# A two-helix minibinder against the small subunit of exodeoxyribonuclease 7

## The starting interface

The starting design is a 71-residue minibinder whose two helices lie against a helical surface of the exodeoxyribonuclease 7 small subunit from Myxococcia. Every structure and binding effect described here is predicted by computation, not measured.

Target sequence: MGQHQSPQTFDESTASFEQVLERLQGVVERLESGELKLEESLAAFEEGIRLARAGERRLDEVERRVEQLLSSGDTLETRALVEKEP

Starting design: MKKELLEELREIKEEYPDDAVEVIEKFEELAENPEDPEDSEEAIEVRREMAEVLAKIDTEFIKFLAEYFNQ

Backbone model:
Amino acid sequence: MGQHQSPQTFDESTASFEQVLERLQGVVERLESGELKLEESLAAFEEGIRLARAGERRLDEVERRVEQLLSSGDTLETRALVEKEP
Amino acid sequence: MKKELLEELREIKEEYPDDAVEVIEKFEELAENPEDPEDSEEAIEVRREMAEVLAKIDTEFIKFLAEYFNQ
């Protein structure tokens, strides 16, 4: 590789989609375990919401990439399907 | 097909804000009652509901990945 041109090596602060999912799953497991105190549960839930919003941002980026591929690498068929109705 | 994926993304974003608000409101009610909240059935239920909100989001993200990359 080229091991380094890879987009999935995002900064930890902007965590990849897989990292976001992994952490969100950990929060869910902690909440389900019943071992968290109530205040800890709120903090974990708030972290989970923050992770969910980060995941939504990653999905938004993927959605934009899909739209770019449909437009820039397009054929007439692809364009017609997308263009028909916004 | 790709249009369907975009609509699923939109549904994910819209579905979860209301669930989170409901859970936060229940948490606030528990915090106002300083009886023994750690072991009450209501406290256990709120924690479970928190987990359910997040688990639904996690599941939808995983579904999105599976559908997006299987095309």
């Amino acid at each position: 590789m080229g091991q380094h041109q890879s987009p999935q090596t995002f900064d930890e602060s902007t965590a990849s989609f897989e990292q976001v999912l992994e952490r969100l799953q950990g929060v869910v497991e902690r909440l389900e375990s019943g071992e968290l105190k109530l205040e800890e549960s709120l903090a974990a839930f708030e972290e989970g919401i923050r992770l969910a919003r980060a995941g939504e941002r990653r999905l938004d980026e993927v959605e934009r990439r899909v739209e770019q591929l449909l437009s820039s690498g397009d054929t007439l068929e692809t364009r017609a399907l997308v263009e028909k109705e916004p | 097909m790709k249009k369907e994926l975009l609509e699923e993304l939109r549904e994910i974003k819209e579905e979860y804000p209301d669930d989170a608000v409901e859970v936060i409101e229940k948490f606030e009610e528990l915090a106002e009652n300083p009886e023994d909240p750690e072991d009450s059935e209501e406290a256990i239920e709120v924690r479970r509901e928190m987990a359910e909100v997040l688990a639904k989001i996690d599941t939808e993200f995983i579904k999105f990945l599976a559908e997006y990359f299987n095309q």

The binder's second helix lays Met50, Leu54 and Phe61 along a hydrophobic strip that includes target Phe17, Leu24, Leu31 and Phe45. Its first helix runs alongside, from target Glu63 and Asp60 at one end to target Leu38 at the other. Each round mutates the working design, the best binder so far, and is judged against it.

## The edges of the interface

Round 1 changes leucine 65 to histidine, at a second-helix position that touches target Phe17. Predicted binding is stronger, and the mutation is kept. His65 retains that contact and also reaches target Glu18 and Leu21. A polar ring probably suits this border between hydrophobic and charged surface.

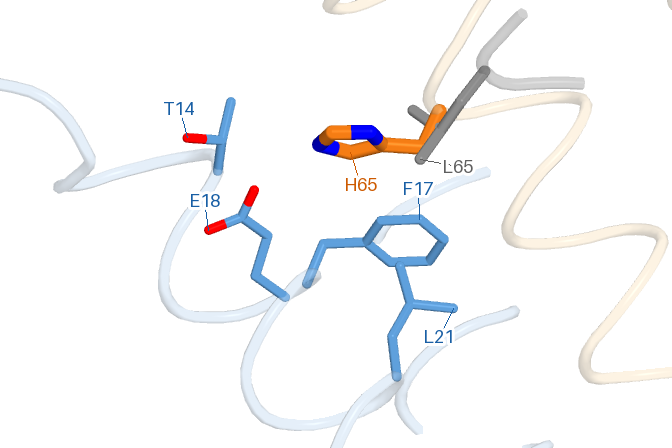
Leucine 65 to histidine, with the old side chain in gray, the new one in orange, and target Thr14, Phe17, Glu18 and Leu21 in blue. The close-ups each come from a single predicted structure, whose polar contacts are dashed; the discussion ignores those that don't recur across predictions.

Round 2 combines methionine 50 to asparagine, alanine 55 to serine and tyrosine 68 to aspartate, all on the second helix. Met50 sits among target Leu31, Ser41, Leu42 and Phe45, Ala55 grazes target Val28, and Tyr68 covers target Val62 and Val66. Predicted binding is far weaker, so the set is dropped. The variant cannot be placed reliably on the target. Trading two large, mostly nonpolar side chains for short polar ones is a plausible cause, though no mutation is isolated.

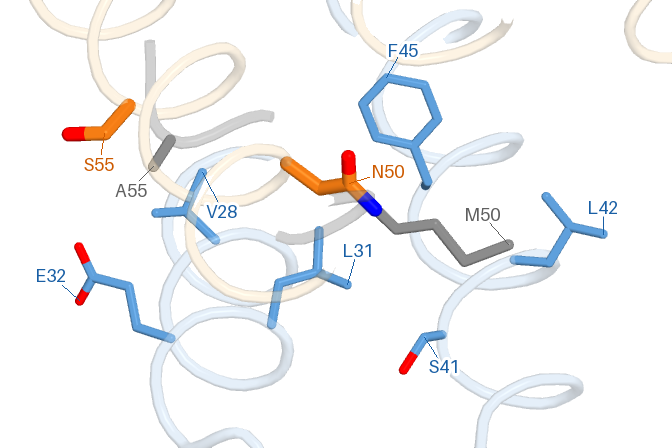
Methionine 50 to asparagine and alanine 55 to serine, with target Val28, Leu31, Leu42 and Phe45.

Round 3 changes isoleucine 12 to leucine and alanine 31 to lysine in the first helix, and glutamate 38 to aspartate in the connecting loop. Of these, only Glu38 steadily engages the target, touching its Lys37 and hydrogen bonding to its Leu38 backbone. The result is stronger predicted binding, and all three are carried forward. Asp38 keeps the hydrogen bond but leaves target Lys37, Leu12 makes no lasting contact, and Lys31 forms a salt bridge with target Glu39. That pairing may help, but its share cannot be separated.

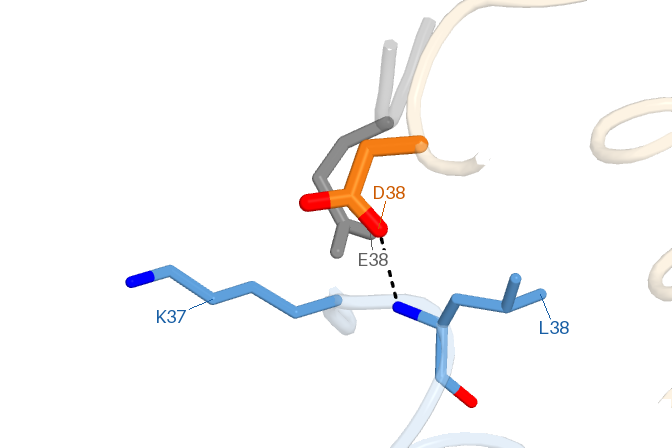
Glutamate 38 to aspartate, beside target Lys37 and Leu38.

Round 4 pairs leucine 9 to lysine with proline 17 to glutamate, both in the first helix. Leu9 rests against target Leu59, while Pro17 has no consistent partner. Predicted binding strengthens, and both join the working design. Lys9 still touches target Leu59 and forms salt bridges with target Asp60 and Glu63, while Glu17 pairs with target Arg53. Matching these charges appears to outweigh the costs: binder Arg10 and Lys13 lose their salt bridges, and Lys13 now lies near the positive target Arg53.

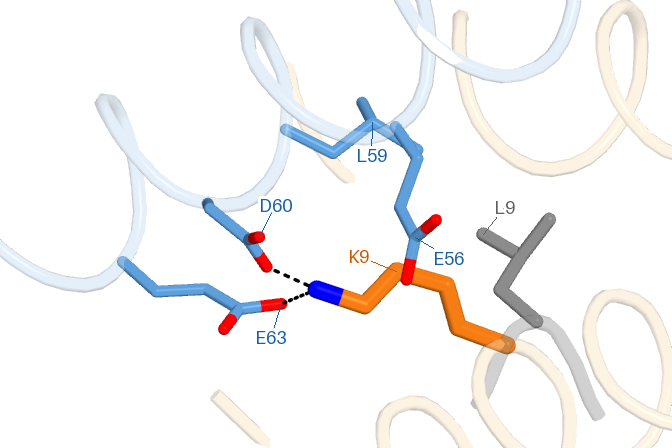
Leucine 9 to lysine, with target Glu56, Leu59, Asp60 and Glu63.

## The surface around target Gly55 and Val62

Round 5 changes phenylalanine 61 to leucine. The ring projects from the second helix onto target Phe17, Ala52 and Gly55. Binding is predicted to be much weaker, and Phe61 stays. Leucine touches target Phe17, Leu21 and Gly55 but misses Ala52. Because glycine has no side chain, it probably leaves a hollow that a broad, flat ring fills better than a branched group.

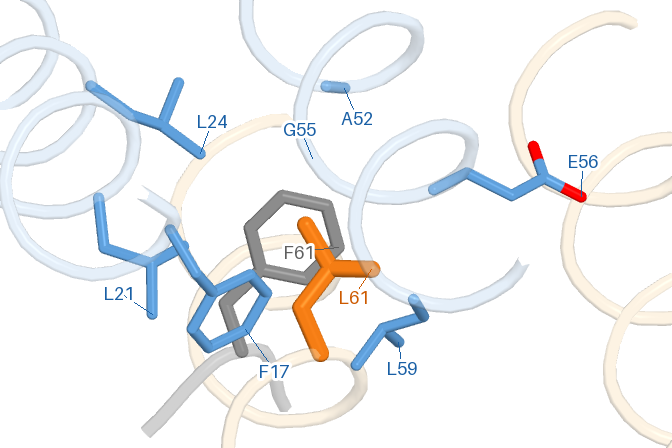
Phenylalanine 61 to leucine, among target Phe17, Leu21, Ala52 and Gly55.

Round 6 joins phenylalanine 61 to leucine with proline 34 to asparagine and tyrosine 68 to leucine. Phe61 sits as before, the loop residue Pro34 has no steady target contact, and Tyr68 lies against target Leu59, Val62 and Glu63, hydrogen bonding to the glutamate. Predicted binding weakens, and nothing is kept. Asn34 finds no partner, Leu61 again misses target Ala52, and Leu68 gives up target Leu59 and the hydrogen bond. The contacts do not explain why the loss is milder than with Leu61 alone.

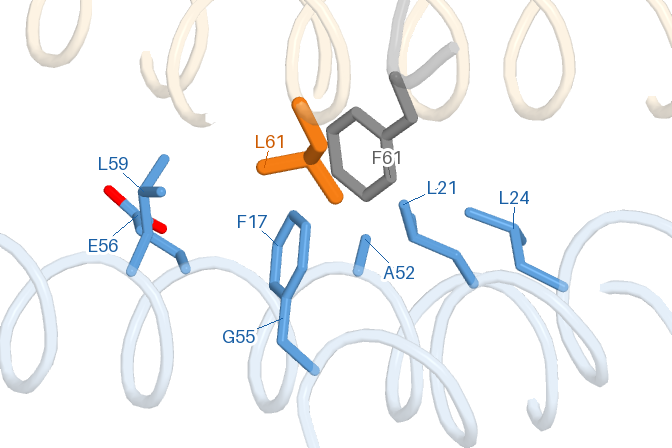
Phenylalanine 61 to leucine, with target Phe17, Ala52, Gly55 and Leu59.

Round 7 combines lysine 2 to leucine with phenylalanine 61 to leucine and tyrosine 68 to leucine. Lys2, near the binder's amino terminus, has no stable target contact, and both rings start from the contacts just described. Weaker predicted binding leaves the working design unchanged. Leu2 reaches target Glu67, while Leu61 and Leu68 sit as in round 6. The missing Phe61 ring is again a likely cost.

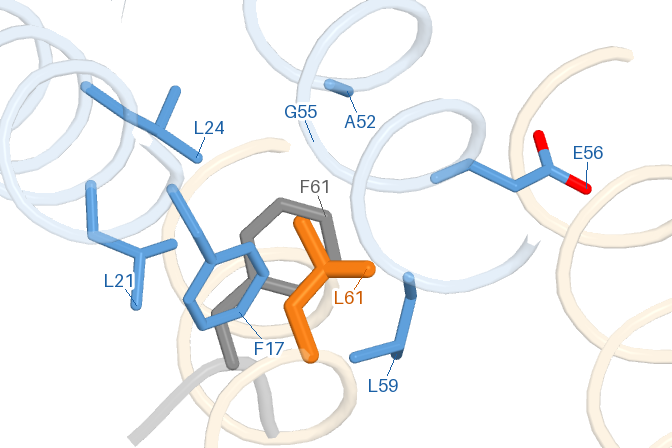
Phenylalanine 61 to leucine, near target Phe17, Leu21, Leu24 and Gly55.

Round 8 introduces lysine 13 to asparagine, alanine 55 to tryptophan and tyrosine 68 to tryptophan. Lys13 touches target Glu56 near Arg53, Ala55 brushes target Val28 and Glu32, and Tyr68 spans target Leu59, Val62 and Glu63. Predicted binding falls sharply, and the set is discarded. Asn13 hydrogen bonds to target Glu56 and Trp55 meets target Val28, but Trp68 holds only target Val62, and binder Phe69 loses its contacts. Disruption at this end of the second helix may outweigh the gains.

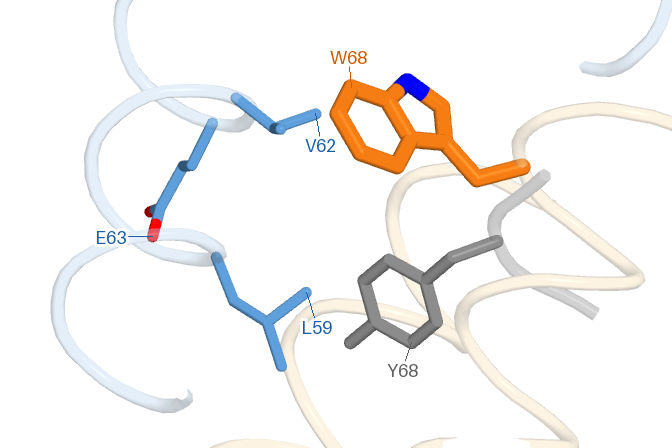
Tyrosine 68 to tryptophan, beside target Leu59, Val62 and Glu63.

Round 9 couples alanine 20 to arginine with phenylalanine 61 to leucine. Ala20, on the first helix, fits against target Phe45 and Ile49, while Phe61 covers target Phe17, Ala52 and Gly55. The pair gives far weaker predicted binding and is rejected. Arg20 preserves the alanine's contacts but brings positive charge close to target Arg53. Leu61 again loses target Ala52, and round 5 suggests that this mutation could account for the drop by itself.

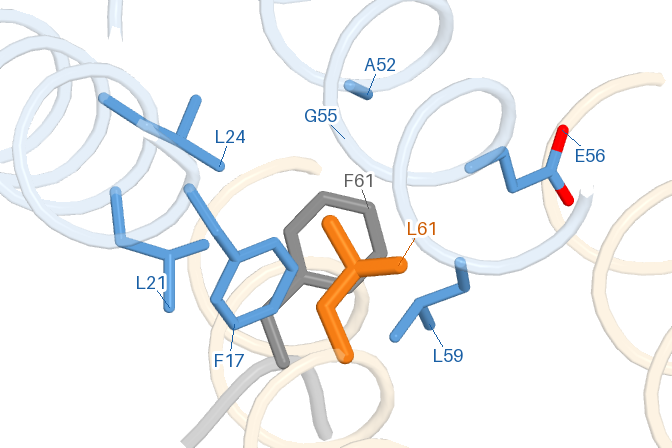
Phenylalanine 61 to leucine, with target Phe17, Ala52, Gly55 and Glu56.

## The middle of the interface

Round 10 changes tyrosine 16 to methionine, where the first helix meets target Ala52. Predicted binding is weaker, so the tyrosine remains. Met16 touches target Ile49 instead, suggesting that a flexible chain covers this spot less well than a rigid ring.

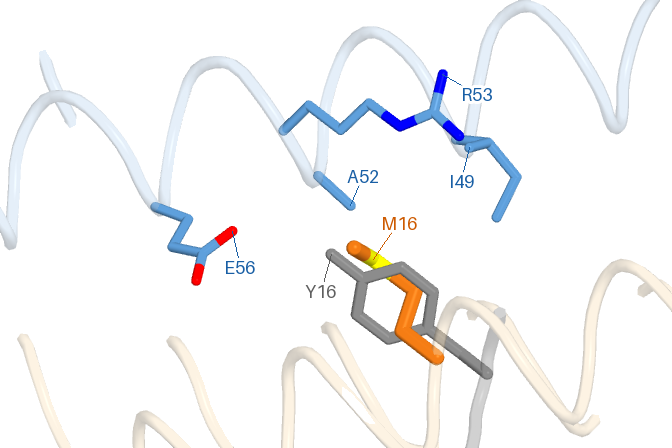
Tyrosine 16 to methionine, with target Ile49, Ala52, Arg53 and Glu56.

Round 11 changes aspartate 58 to leucine, at a second-helix position facing target Leu24 and Gln25. The mutation weakens predicted binding and is not adopted. Leu58 keeps both neighbors and adds target Leu21, but binder Ile62 loses that same residue and binder Leu54 loses target Leu31. The added hydrophobic group may simply displace existing packing, although the contacts give no clear explanation.

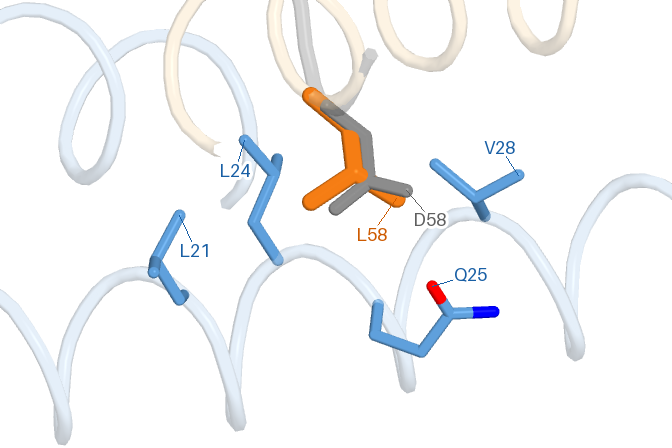
Aspartate 58 to leucine, facing target Leu21, Leu24, Gln25 and Val28.

Round 12 brings together glutamate 17 to aspartate, phenylalanine 61 to glutamine and phenylalanine 69 to leucine. Glu17 pairs with target Arg53, Phe61 lies over target Gly55 and its neighbors, and Phe69 bridges target Phe17 and Val62. Predicted binding is greatly weakened, and the working design stands. Asp17 keeps the salt bridge, Gln61 hydrogen bonds to the backbone of target Ala52, and Leu69 loses steady contact. The new hydrogen bond probably cannot repay the loss of two aromatic rings.

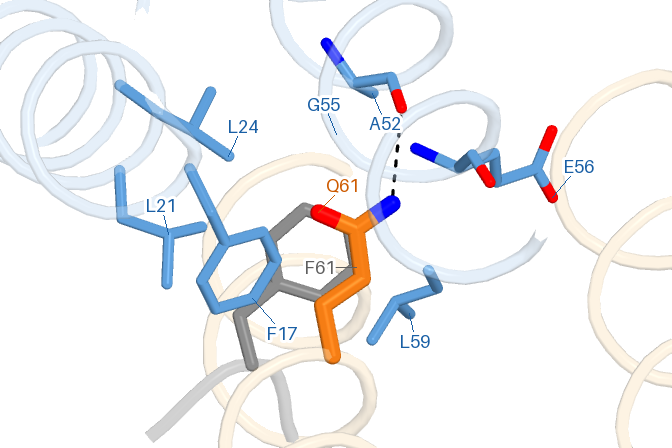
Phenylalanine 61 to glutamine, among target Phe17, Ala52, Gly55 and Leu59.

Round 13 combines tyrosine 16 to methionine with alanine 20 to arginine. Tyr16 touches target Ala52, and Ala20 touches target Phe45 and Ile49. Binding is predicted to weaken, and neither is retained. Met16 again shifts to target Ile49, and Arg20 again approaches target Arg53. Repulsion is possible, but Met16 alone gives a comparable result, so the arginine's cost is uncertain.

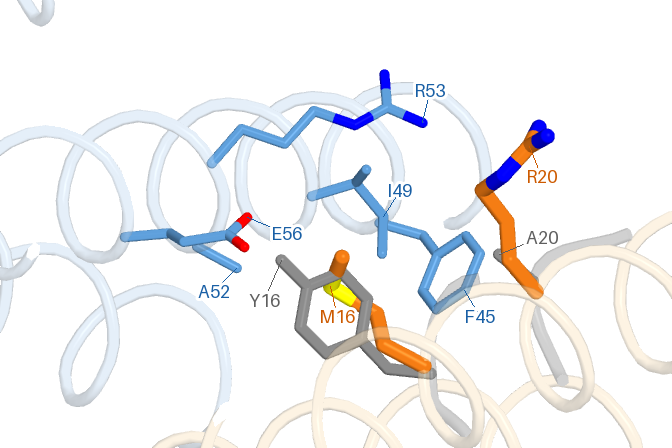
Alanine 20 to arginine and tyrosine 16 to methionine, with target Phe45, Ile49, Ala52 and Arg53.

Round 14 pairs aspartate 58 to leucine with tyrosine 68 to leucine. Asp58 faces target Leu24 and Gln25, and Tyr68 faces target Leu59, Val62 and Glu63. Predicted binding comes out weaker, and both are set aside. Leu58 adds target Leu21, while Leu68 retains only target Val62. The result resembles that of Leu58 alone, leaving the contribution of Leu68 unclear.

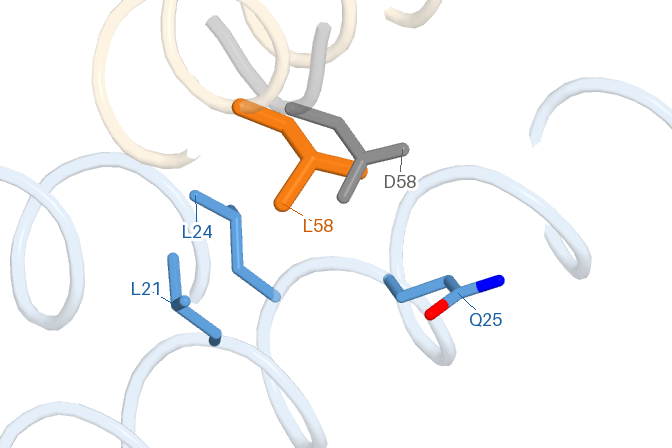
Aspartate 58 to leucine, beside target Leu21, Leu24 and Gln25.

## The two ends of the interface

Round 15 makes the mutations tyrosine 16 to arginine, phenylalanine 27 to tryptophan and tyrosine 68 to glycine. Tyr16 meets target Ala52, Phe27 on the first helix covers target Leu38, Glu39 and Leu42, and Tyr68 holds the patch around target Val62. Much weaker predicted binding rules the set out. Arg16 forms a salt bridge with target Glu56 and Trp27 adds a hydrogen bond to the backbone of target Leu38, but Gly68 has no lasting contact. Glycine removes the side chain and tends to loosen helices, making it a plausible but unproven cause.

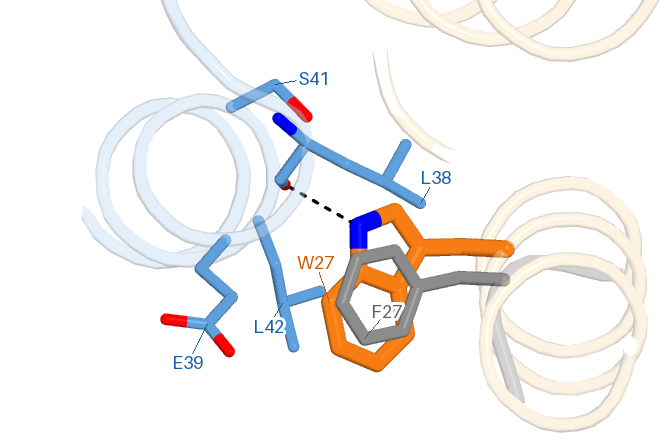
Phenylalanine 27 to tryptophan, with target Leu38, Glu39, Ser41 and Leu42.

Round 16 changes isoleucine 62 to alanine and tyrosine 68 to leucine. Ile62, on the second helix, rests on target Leu21, and Tyr68 on target Leu59, Val62 and Glu63. Predicted binding is far weaker, and neither is kept. Ala62 scarcely reaches target Leu21, Leu68 holds only target Val62, and binder Phe69 loses target Phe17 and Val62. Shrinking both side chains probably loosens the grip of this end of the helix.

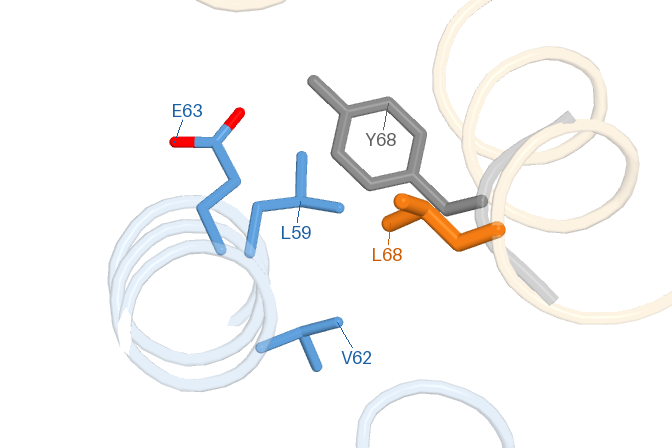
Tyrosine 68 to leucine, beside target Leu59, Val62 and Glu63.

## The interface as a whole

The best design is the working design from round 4, with far stronger predicted binding than the start and a confidently modelled interface. Its new residues are Lys9, Leu12, Glu17, Lys31, Asp38 and His65.

Final design: MKKELLEEKRELKEEYEDDAVEVIEKFEELKENPEDPDDSEEAIEVRREMAEVLAKIDTEFIKFHAEYFNQ

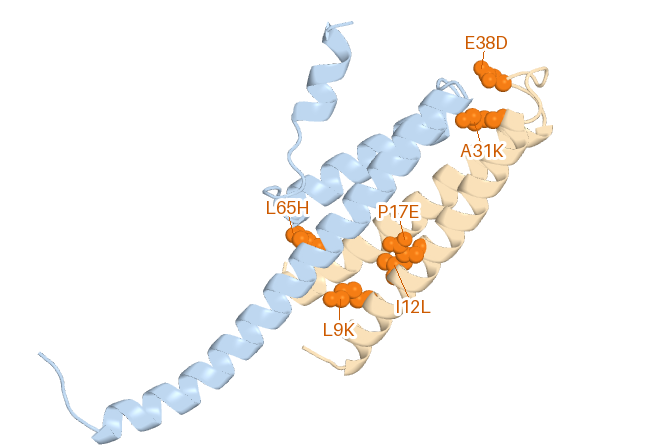
The final complex, with the target in pale blue, the binder in pale orange and the side chains that differ from the start as orange spheres.

The predictions favor a hydrophobic core bordered by complementary charges. Binder Met50 and Leu54 cover the region around target Leu31 and Phe45, while Ile62, Tyr68 and Phe69 hold the end of the second helix. Single mutations support aromatic rings at binder position 16 and especially 61, and aspartate over leucine at 58. At the edges, the predictions favor His65, which in the final model hydrogen bonds to target Glu18, and the combination of a positive residue at 9, facing target Asp60 and Glu63, with a negative one at 17, facing target Arg53.

The predictions disfavor replacing Phe61 with leucine. Every combination that alters binder Ala20, Met50, Ile62, Tyr68 or Phe69 also fares worse, though none of these positions is tested alone. In these models, extra polar contacts do not make up for lost hydrophobic packing.